# Editing a nanobody against RNase H

The target is RNase H from Lactobacillales.

Target sequence: MIRLYVDASTKGNPGPCGVGIVILKDQEQLQISQPLVHNYTNHEAEFIALITGLNILLEHHWENEWVSIHSDSKIVVQSIEKQYTKKPEFQKLLKGALQQLQKFPLHSLTWIPEKQNQGADHLARQALQKRLKE

Starting nanobody, numbered sequentially rather than by an antibody scheme: DVQLVESGGGVVQPGGSLRLSCVASGYTFSGNYVGWYRQAPGKEREKVAHIFGINYTWYADSAKGRFTISRDESKNTVYLQMNSLRPEDTAAYYCRARDFVNFKDYWGQGTLVTVSS

Predicted structure:
């Protein structure tokens, strides 16, 4: 069983961004902090955080595990559940996230409060600080 | 246009060292996924190492302790330092870059490493 936590941090909307990823597998914990090259809105960055987390699992060939995915973005969770968004700026990212999720036969996506996502939030802010110094 | 160009391959004796380089144009390595892969004759391509984000690195069991992946952001270059080389490391080595946001996958043309007496 894998628990995946994703978060993003932005300065401005749109603006510089960072992504934070926490993966819990067995007794191991992966912590990934990724600065993003381009500017995004805060909601776009939350979709990118999910896509990034899923791609990391695929790079480890863990797609056949039970994957419990956690996001503190209601827009991301609701858009995935409905498989739809009316916002043009999210449509490509939603499509990409759904395409990656199809590769995980045993998954769940759960909204969590920000206070329950502090690890991924810290990593996202770390990535944003790195981006701001560049 | 994205291009990845590998260099640094060659012929070395067992126990020797080589440093492979992958230089990108049209693609920024800073923070993005870059992996080194290899393919020996008659075998499937396998991942050797990757670097992603600030300091996330991963190594295949066959490479741990001998190979080191690193990045020089100022030169838009990723390296694979290969030490204590063995005949079974003989392969074509490929650089792979992934753009997770745009769902793009880029490969270099490869550089040949031959380890033999």
């Amino acid at each position: 069983m894998i628990r995946l936590y994703v978060d993003a941090s932005t300065k401005g909307n749109p603006g510089p961004c960072g992504v934070g990823i926490v993966i819990l597998k067995d007794q191991e914990q992966l912590q990934i902090s990724q600065p993003l090259v381009h500017n995004y809105t805060n909601h776009e960055a939350e979709f990118i955080a999910l896509i990034t987390g899923l791609n990391i699992l695929l790079e480890h060939h863990w797609e056949n595990e039970w994957v419990s995915i956690h996001s503190d973005s209601k827009i991301v969770v609701q858009s995935i559940e409905k498989q739809y968004t009316k916002k043009p700026e999210f449509q490509k990212l939603l499509k990409g996230a759904l395409q990656q999720l199809q590769k995980f036969p045993l998954h769940s996506l759960t909204w969590i409060p920000e206070k329950q996502n502090q690890g991924a939030d810290h990593l996202a802010r770390q990535a944003l600080q790195k981006r701001l110094k560049e | 246009d994205v291009q990845l160009v590998e260099s640094g391959g060659g012929v070395v004796q067992p126990g020797g060292s080589l440093r492979l380089s992958c230089v990108a144009s049209g693609y920024t390595f800073s923070g993005n996924y870059v992996g080194w892969y290899r393919q020996a004759p008659g075998k499937e391509r396998e991942k050797v190492a990757h670097i992603f984000g600030i300091n996330y690195t991963w190594y295949a069991d066959s490479a741990k302790g001998r190979f080191t992946i690193s990045r020089d952001e100022s030169k838009n270059t990723v390296y694979l330092q290969m030490n204590s080389l063995r005949p079974e490391d003989t392969a074509a080595y490929y650089c792979r870059a992934r753009d997770f946001v745009n769902f793009k996958d880029y490969w270099g043309q490869g550089t040949l490493v031959t380890v033999s007496s």

Every structure and binding effect described here is a computed prediction, not a measurement.

1. What does F52N do to the predicted strength of the complex? It weakens it greatly. In the parent, meaning the best design so far, F52 of CDR2 rests against target I32, Q34, T52 and I56. With asparagine there, the binder cannot be placed reliably, probably because a small polar side chain cannot cover this largely nonpolar patch.

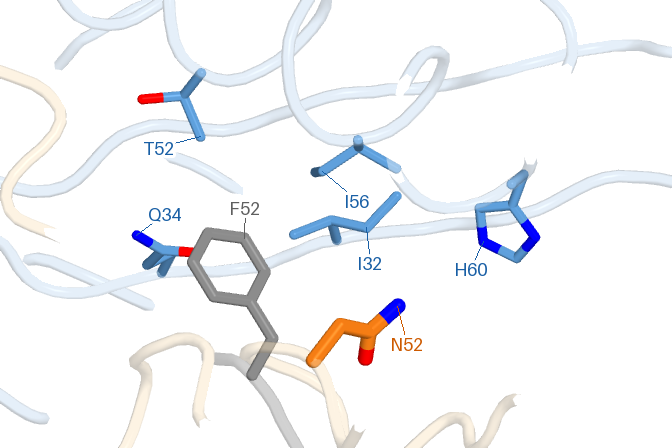
F52N near target I32, Q34, T52 and I56, with the old side chain gray, the new one orange and target residues blue. Here and below, any dashes link polar atoms that lie close in one sampled model; the text goes by what most predictions agree on, which may be fewer bonds.

2. Is the G53Q variant a poorer binder than the parent? Yes, it is predicted to be far poorer. G53 in CDR2 only grazes target S33 and Q34, yet the variant has no dependable binding pose. The loop may need glycine's small size or backbone flexibility to lie beside that target strand.

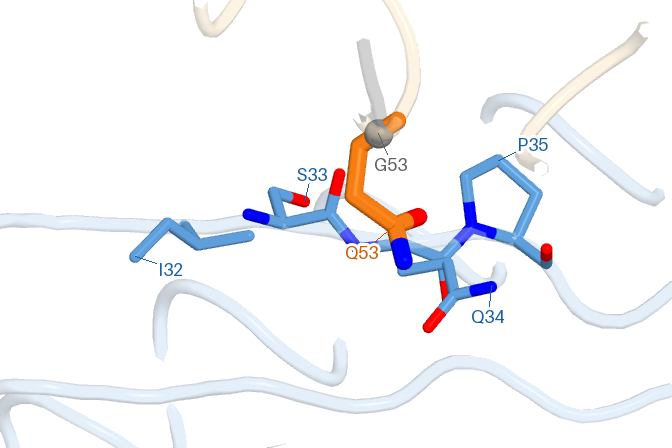
G53Q laid onto the parent's pose, beside target I32 through P35.

3. Would you expect I54S to help this binder engage the target? No, it should hinder engagement. I54 in CDR2 makes a backbone-to-backbone hydrogen bond with target S33 and nestles against S33, P35, Q126 and K130. Serine holds none of these contacts and the binder shifts, suggesting that the nonpolar side chain helps anchor the backbone pairing.

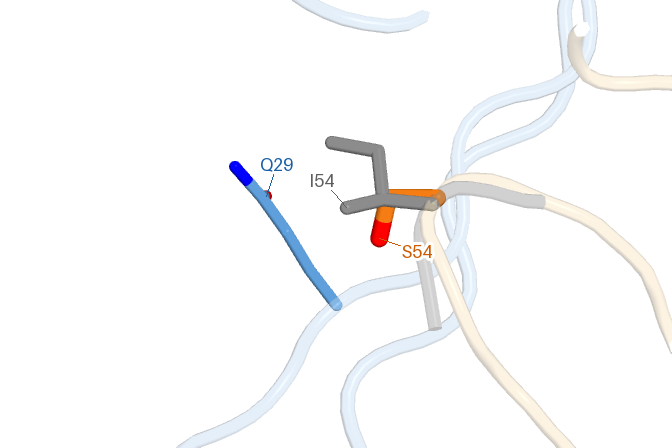
I54S with the parent laid onto the variant's pose, showing target Q29.

4. What does S30P+Y56F+V101L do to the modelled strength of the complex? Nothing notable, so the parent stays. Proline in CDR1 gives up a hydrogen bond to target E134. Phenylalanine in CDR2 still touches target L30 and I32, and leans on H60 instead of hydrogen bonding to it. Leucine in CDR3 keeps target I48 but loses Y40. Neither hydrogen bond seems essential in this combination.

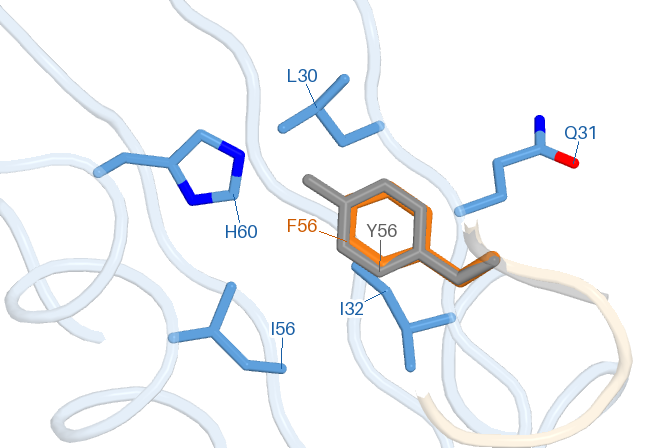
Y56F among target L30, I32, I56 and H60.

5. Does Y56R+R96K+V101S make a poorer binder than the parent? Yes, predicted binding is far poorer, and the pose differs. Binder R56 trades target L30, I32 and H60 for a salt bridge with E28. In CDR3, K96 loses the bridge to target E59 despite keeping its charge, and S101 only brushes the surface where valine packed against target Y40 and I48. Any of these changes could contribute.

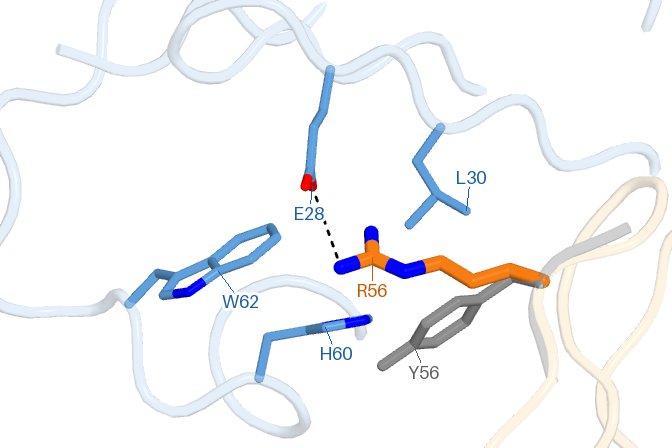
Y56R with the parent laid onto the variant's pose, near target E28, L30 and H60.

6. Would you expect I54W to help engagement? No, it is predicted to hinder it severely. Tryptophan keeps the backbone hydrogen bond to target S33 and the contact with K130, but no longer packs against S33, P35 or Q126. Its broad, rigid ring probably fits poorly in a site that suits isoleucine.

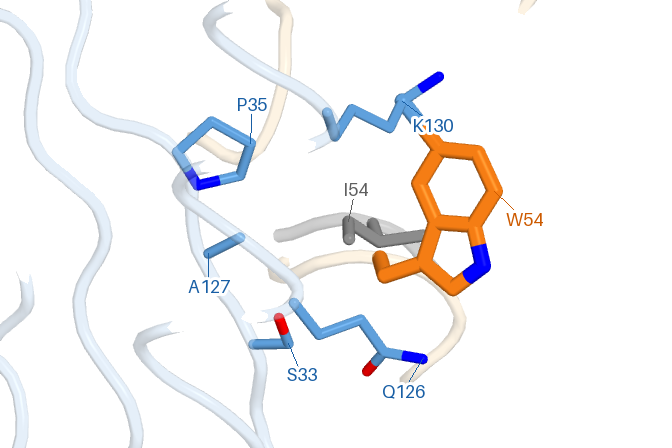
I54W among target S33, P35, Q126 and K130.

7. What does Y33L do to the computed strength of the complex? It strengthens it, and the variant becomes the parent. Leucine in CDR1 still lies against target E59, though without tyrosine's hydrogen bond. Binder Y56 and F100 now reach target I56, and the binder's G53 backbone bonds to target Q34, while CDR1 loses hydrogen bonds to target E134 and Q34. The smaller residue may let neighboring loops settle onto the target helix.

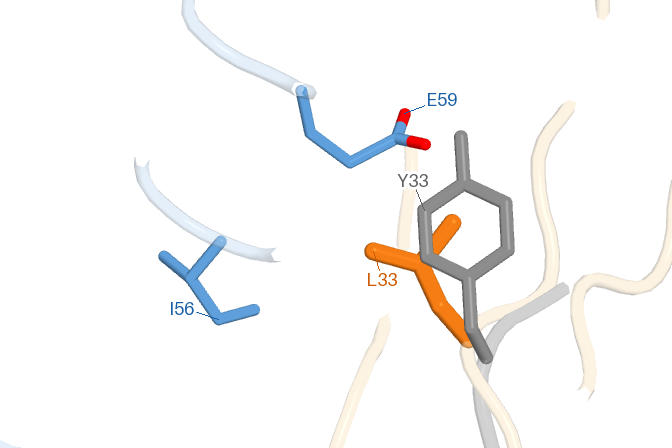
Y33L beside target I56 and E59.

8. Is the L33I variant a poorer binder than the parent? Yes, far poorer by prediction. Both isomers touch target E59, but the salt bridge to it passes from binder R96 to R98, and binder Y56 and F100 lose target I56. Isoleucine branches closer to the backbone, which may disturb the packing around it.

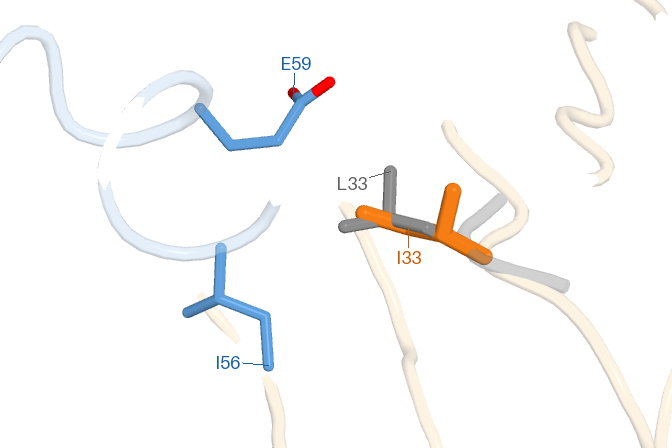
L33I beside target I56 and E59.

9. Would you expect W58Y to help the binder engage? Yes, it should help, and the edit is carried forward. Either ring at this CDR2 position rests on target H60, so the direct contact does not explain the gain. The benefit may be indirect, since binder R98 now packs against target E59 and forms a salt bridge with it.

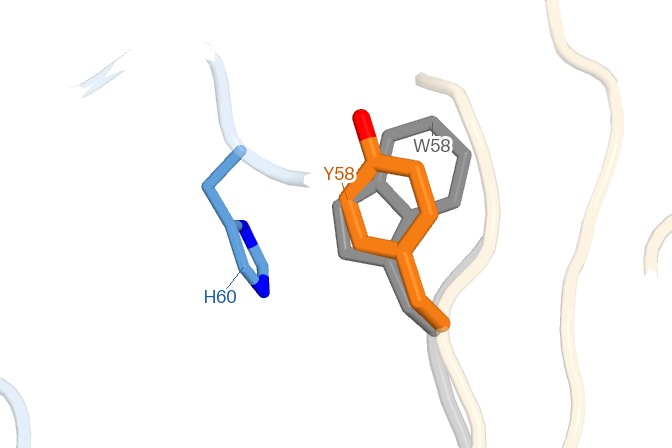
W58Y next to target H60.

10. What does L33N+F52A+I54Y do to the predicted strength of the complex? It weakens it greatly, leaving no trustworthy pose. The edits replace three nonpolar binder residues: L33 on target E59, F52 on the patch around target I32 and I56, and I54 beside target P35. Steps 1, 3, 6 and 8 show that each position is sensitive, so none can be singled out.

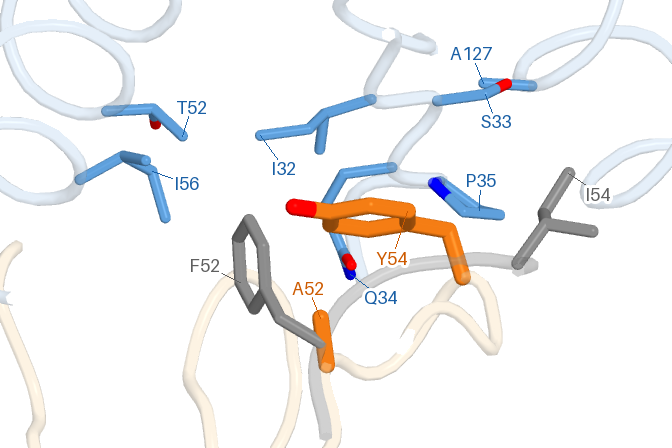
I54Y and F52A laid onto the parent's pose, near target I32 through P35, T52 and I56.

11. Is the F103L variant a poorer binder than the parent? No, it is predicted to be equivalent, and the parent is kept. F103 in CDR3 touches target I51, K92 and G96, whereas leucine touches G96 and Q100. Binder N102 gains a hydrogen bond to target K92 as binder R98 loses its bridge to target E59, and these changes may roughly cancel.

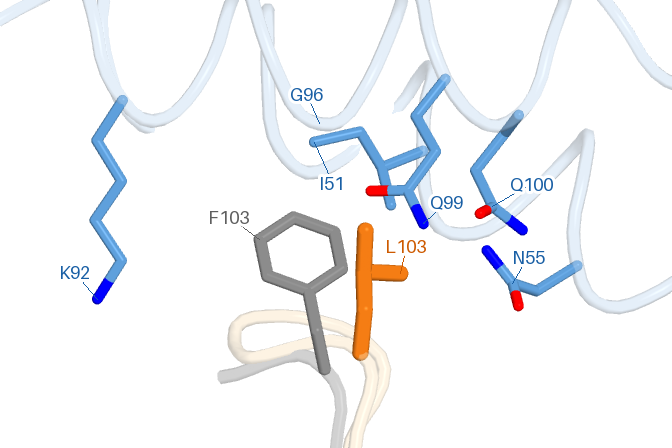
F103L among target I51, K92, G96 and Q100.

12. Would you expect G53L to help engagement? No, it is expected to hinder it badly. The parent's glycine bonds through its backbone to target Q34, while the leucine variant cannot be positioned with confidence. Polar glutamine and nonpolar leucine fare alike here, which points to limited room or backbone shape rather than polarity.

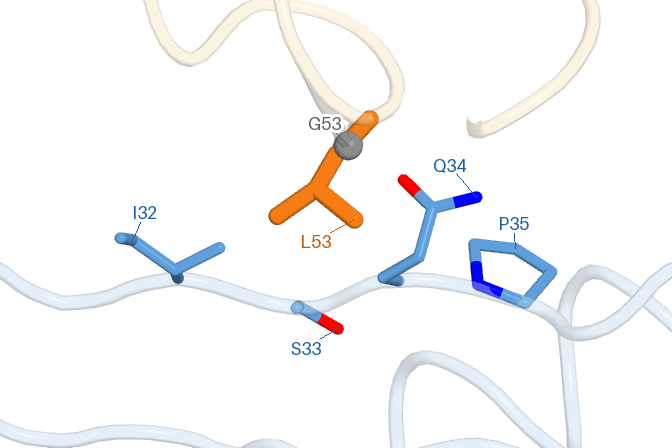
G53L laid onto the parent's pose, beside target I32 through P35.

13. What does S30Y do to the modelled strength of the complex? Nothing notable, and it is not kept. Serine only skims target V37, whereas tyrosine spreads over P35, V37, R131 and E134. Losses elsewhere may offset that extra surface, including the hydrogen bonds from binder G53 to target Q34 and from binder R98 to target N55.

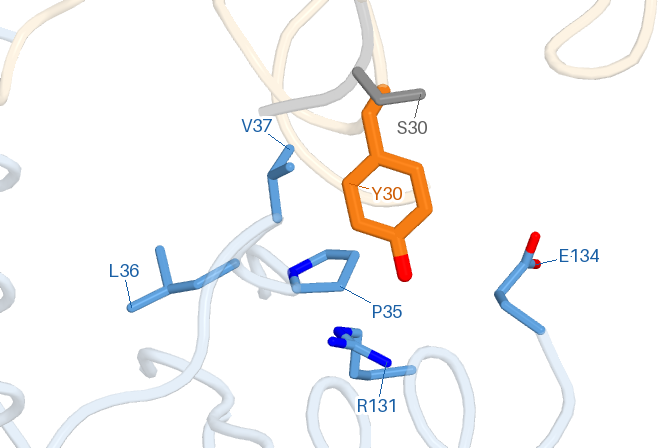
S30Y near target P35, V37, R131 and E134.

14. Is the L33F+F52N+R96L variant a poorer binder than the parent? Yes, it is predicted to be far poorer, with no reliable pose. The edits remove the binder's ring at 52 and alter two partners of target E59, stripping the charge from one. F52N is very damaging alone in step 1 and could suffice here, leaving the other two effects unknown.

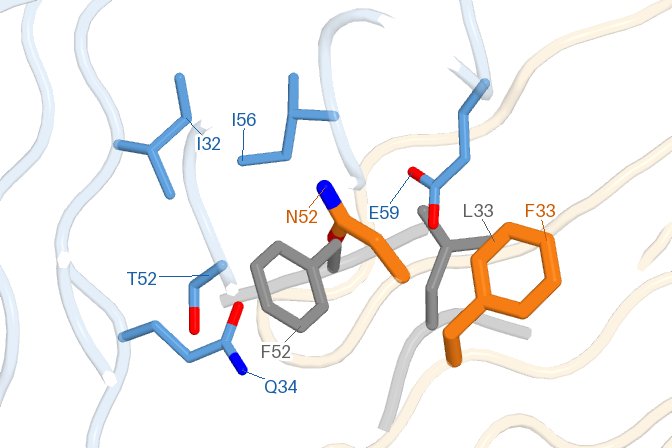
F52N and L33F near target I32, Q34, T52, I56 and E59.

15. Would you expect L33V+R98Y+F103L to help the binder engage? No, it should hinder engagement greatly. Binder V33 no longer holds target E59. Binder Y98 touches target N55 but lacks arginine's hydrogen bond to it and salt bridge with E59, while binder L103 rests only on target Q100. Since F103L alone is neutral, the edits around E59 are the likelier cause.

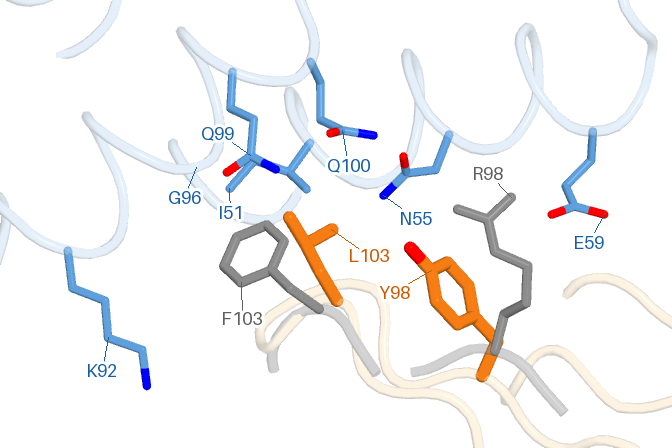
F103L and R98Y near target N55, E59, G96 and Q100.

16. What does T28P+N32L+F103L do to the predicted strength of the complex? It strengthens it, and all three edits are kept. In CDR1, P28 and its neighbor Y27 gain contact with target V37, while binder L32 only grazes target Q34, as asparagine does. Binder L103 repeats its contacts from step 11, where it is neutral alone. The gain therefore probably involves the CDR1 edits, perhaps through a stiffer loop covering V37, but their shares cannot be separated.

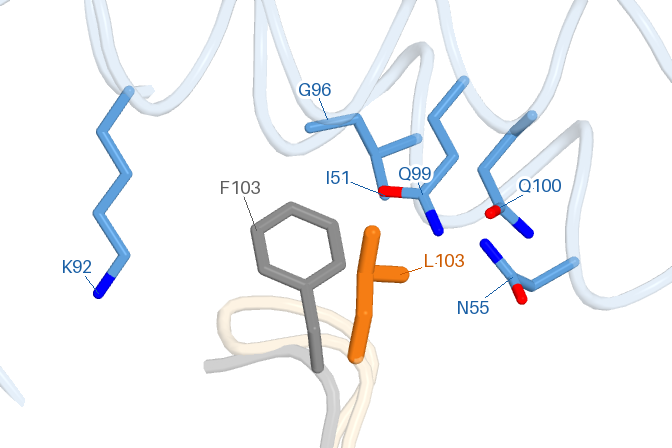
F103L with target I51, K92, G96 and Q100.

The best design overall carries T28P+N32L+Y33L+W58Y+F103L. It has a confidently modelled interface and is predicted to bind far better than the starting nanobody.

Final sequence: DVQLVESGGGVVQPGGSLRLSCVASGYPFSGLLVGWYRQAPGKEREKVAHIFGINYTYYADSAKGRFTISRDESKNTVYLQMNSLRPEDTAAYYCRARDFVNLKDYWGQGTLVTVSS

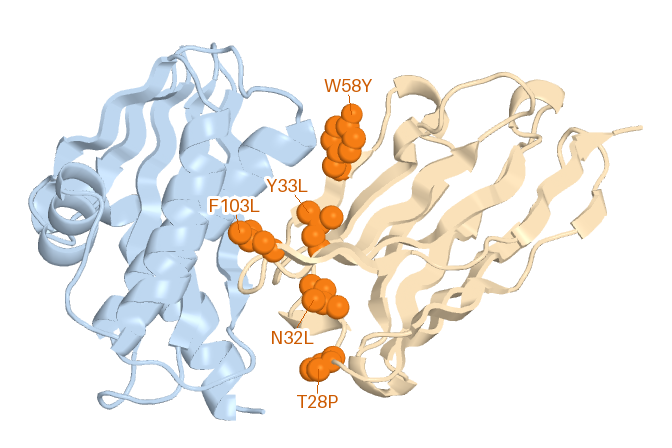
The whole final complex, with the target pale blue, the binder pale orange and side chains that differ from the start as orange spheres.

What does this target want from a binder? The predictions favor a closely fitted CDR2: phenylalanine at 52 on target I32, Q34, T52 and I56, glycine at 53 beside the target strand, and isoleucine at 54 pairing with target S33 and packing against P35. Aromatic residues at binder 56 and 58 cover the area around target H60, with tyrosine preferred to tryptophan at 58.

Around target E59, they favor leucine at binder 33 with positive charges nearby. Binder K47 and R96 supply the final salt bridges, and binder R98 hydrogen bonds to target N55, though no step tests these three alone. Nonpolar binder residues at 100, 101 and 103 lie along the target helices, and binder Y27 and P28 cover target V37. Binder positions 30 and 103 allow some variety.

The predictions disfavor a small polar residue at binder 52, a sizeable side chain at 53, serine or tryptophan at 54, isoleucine at 33, and combinations that strip partners from target E59. Throughout, they appear to reward a matching shape more reliably than added bulk or any single hydrogen bond.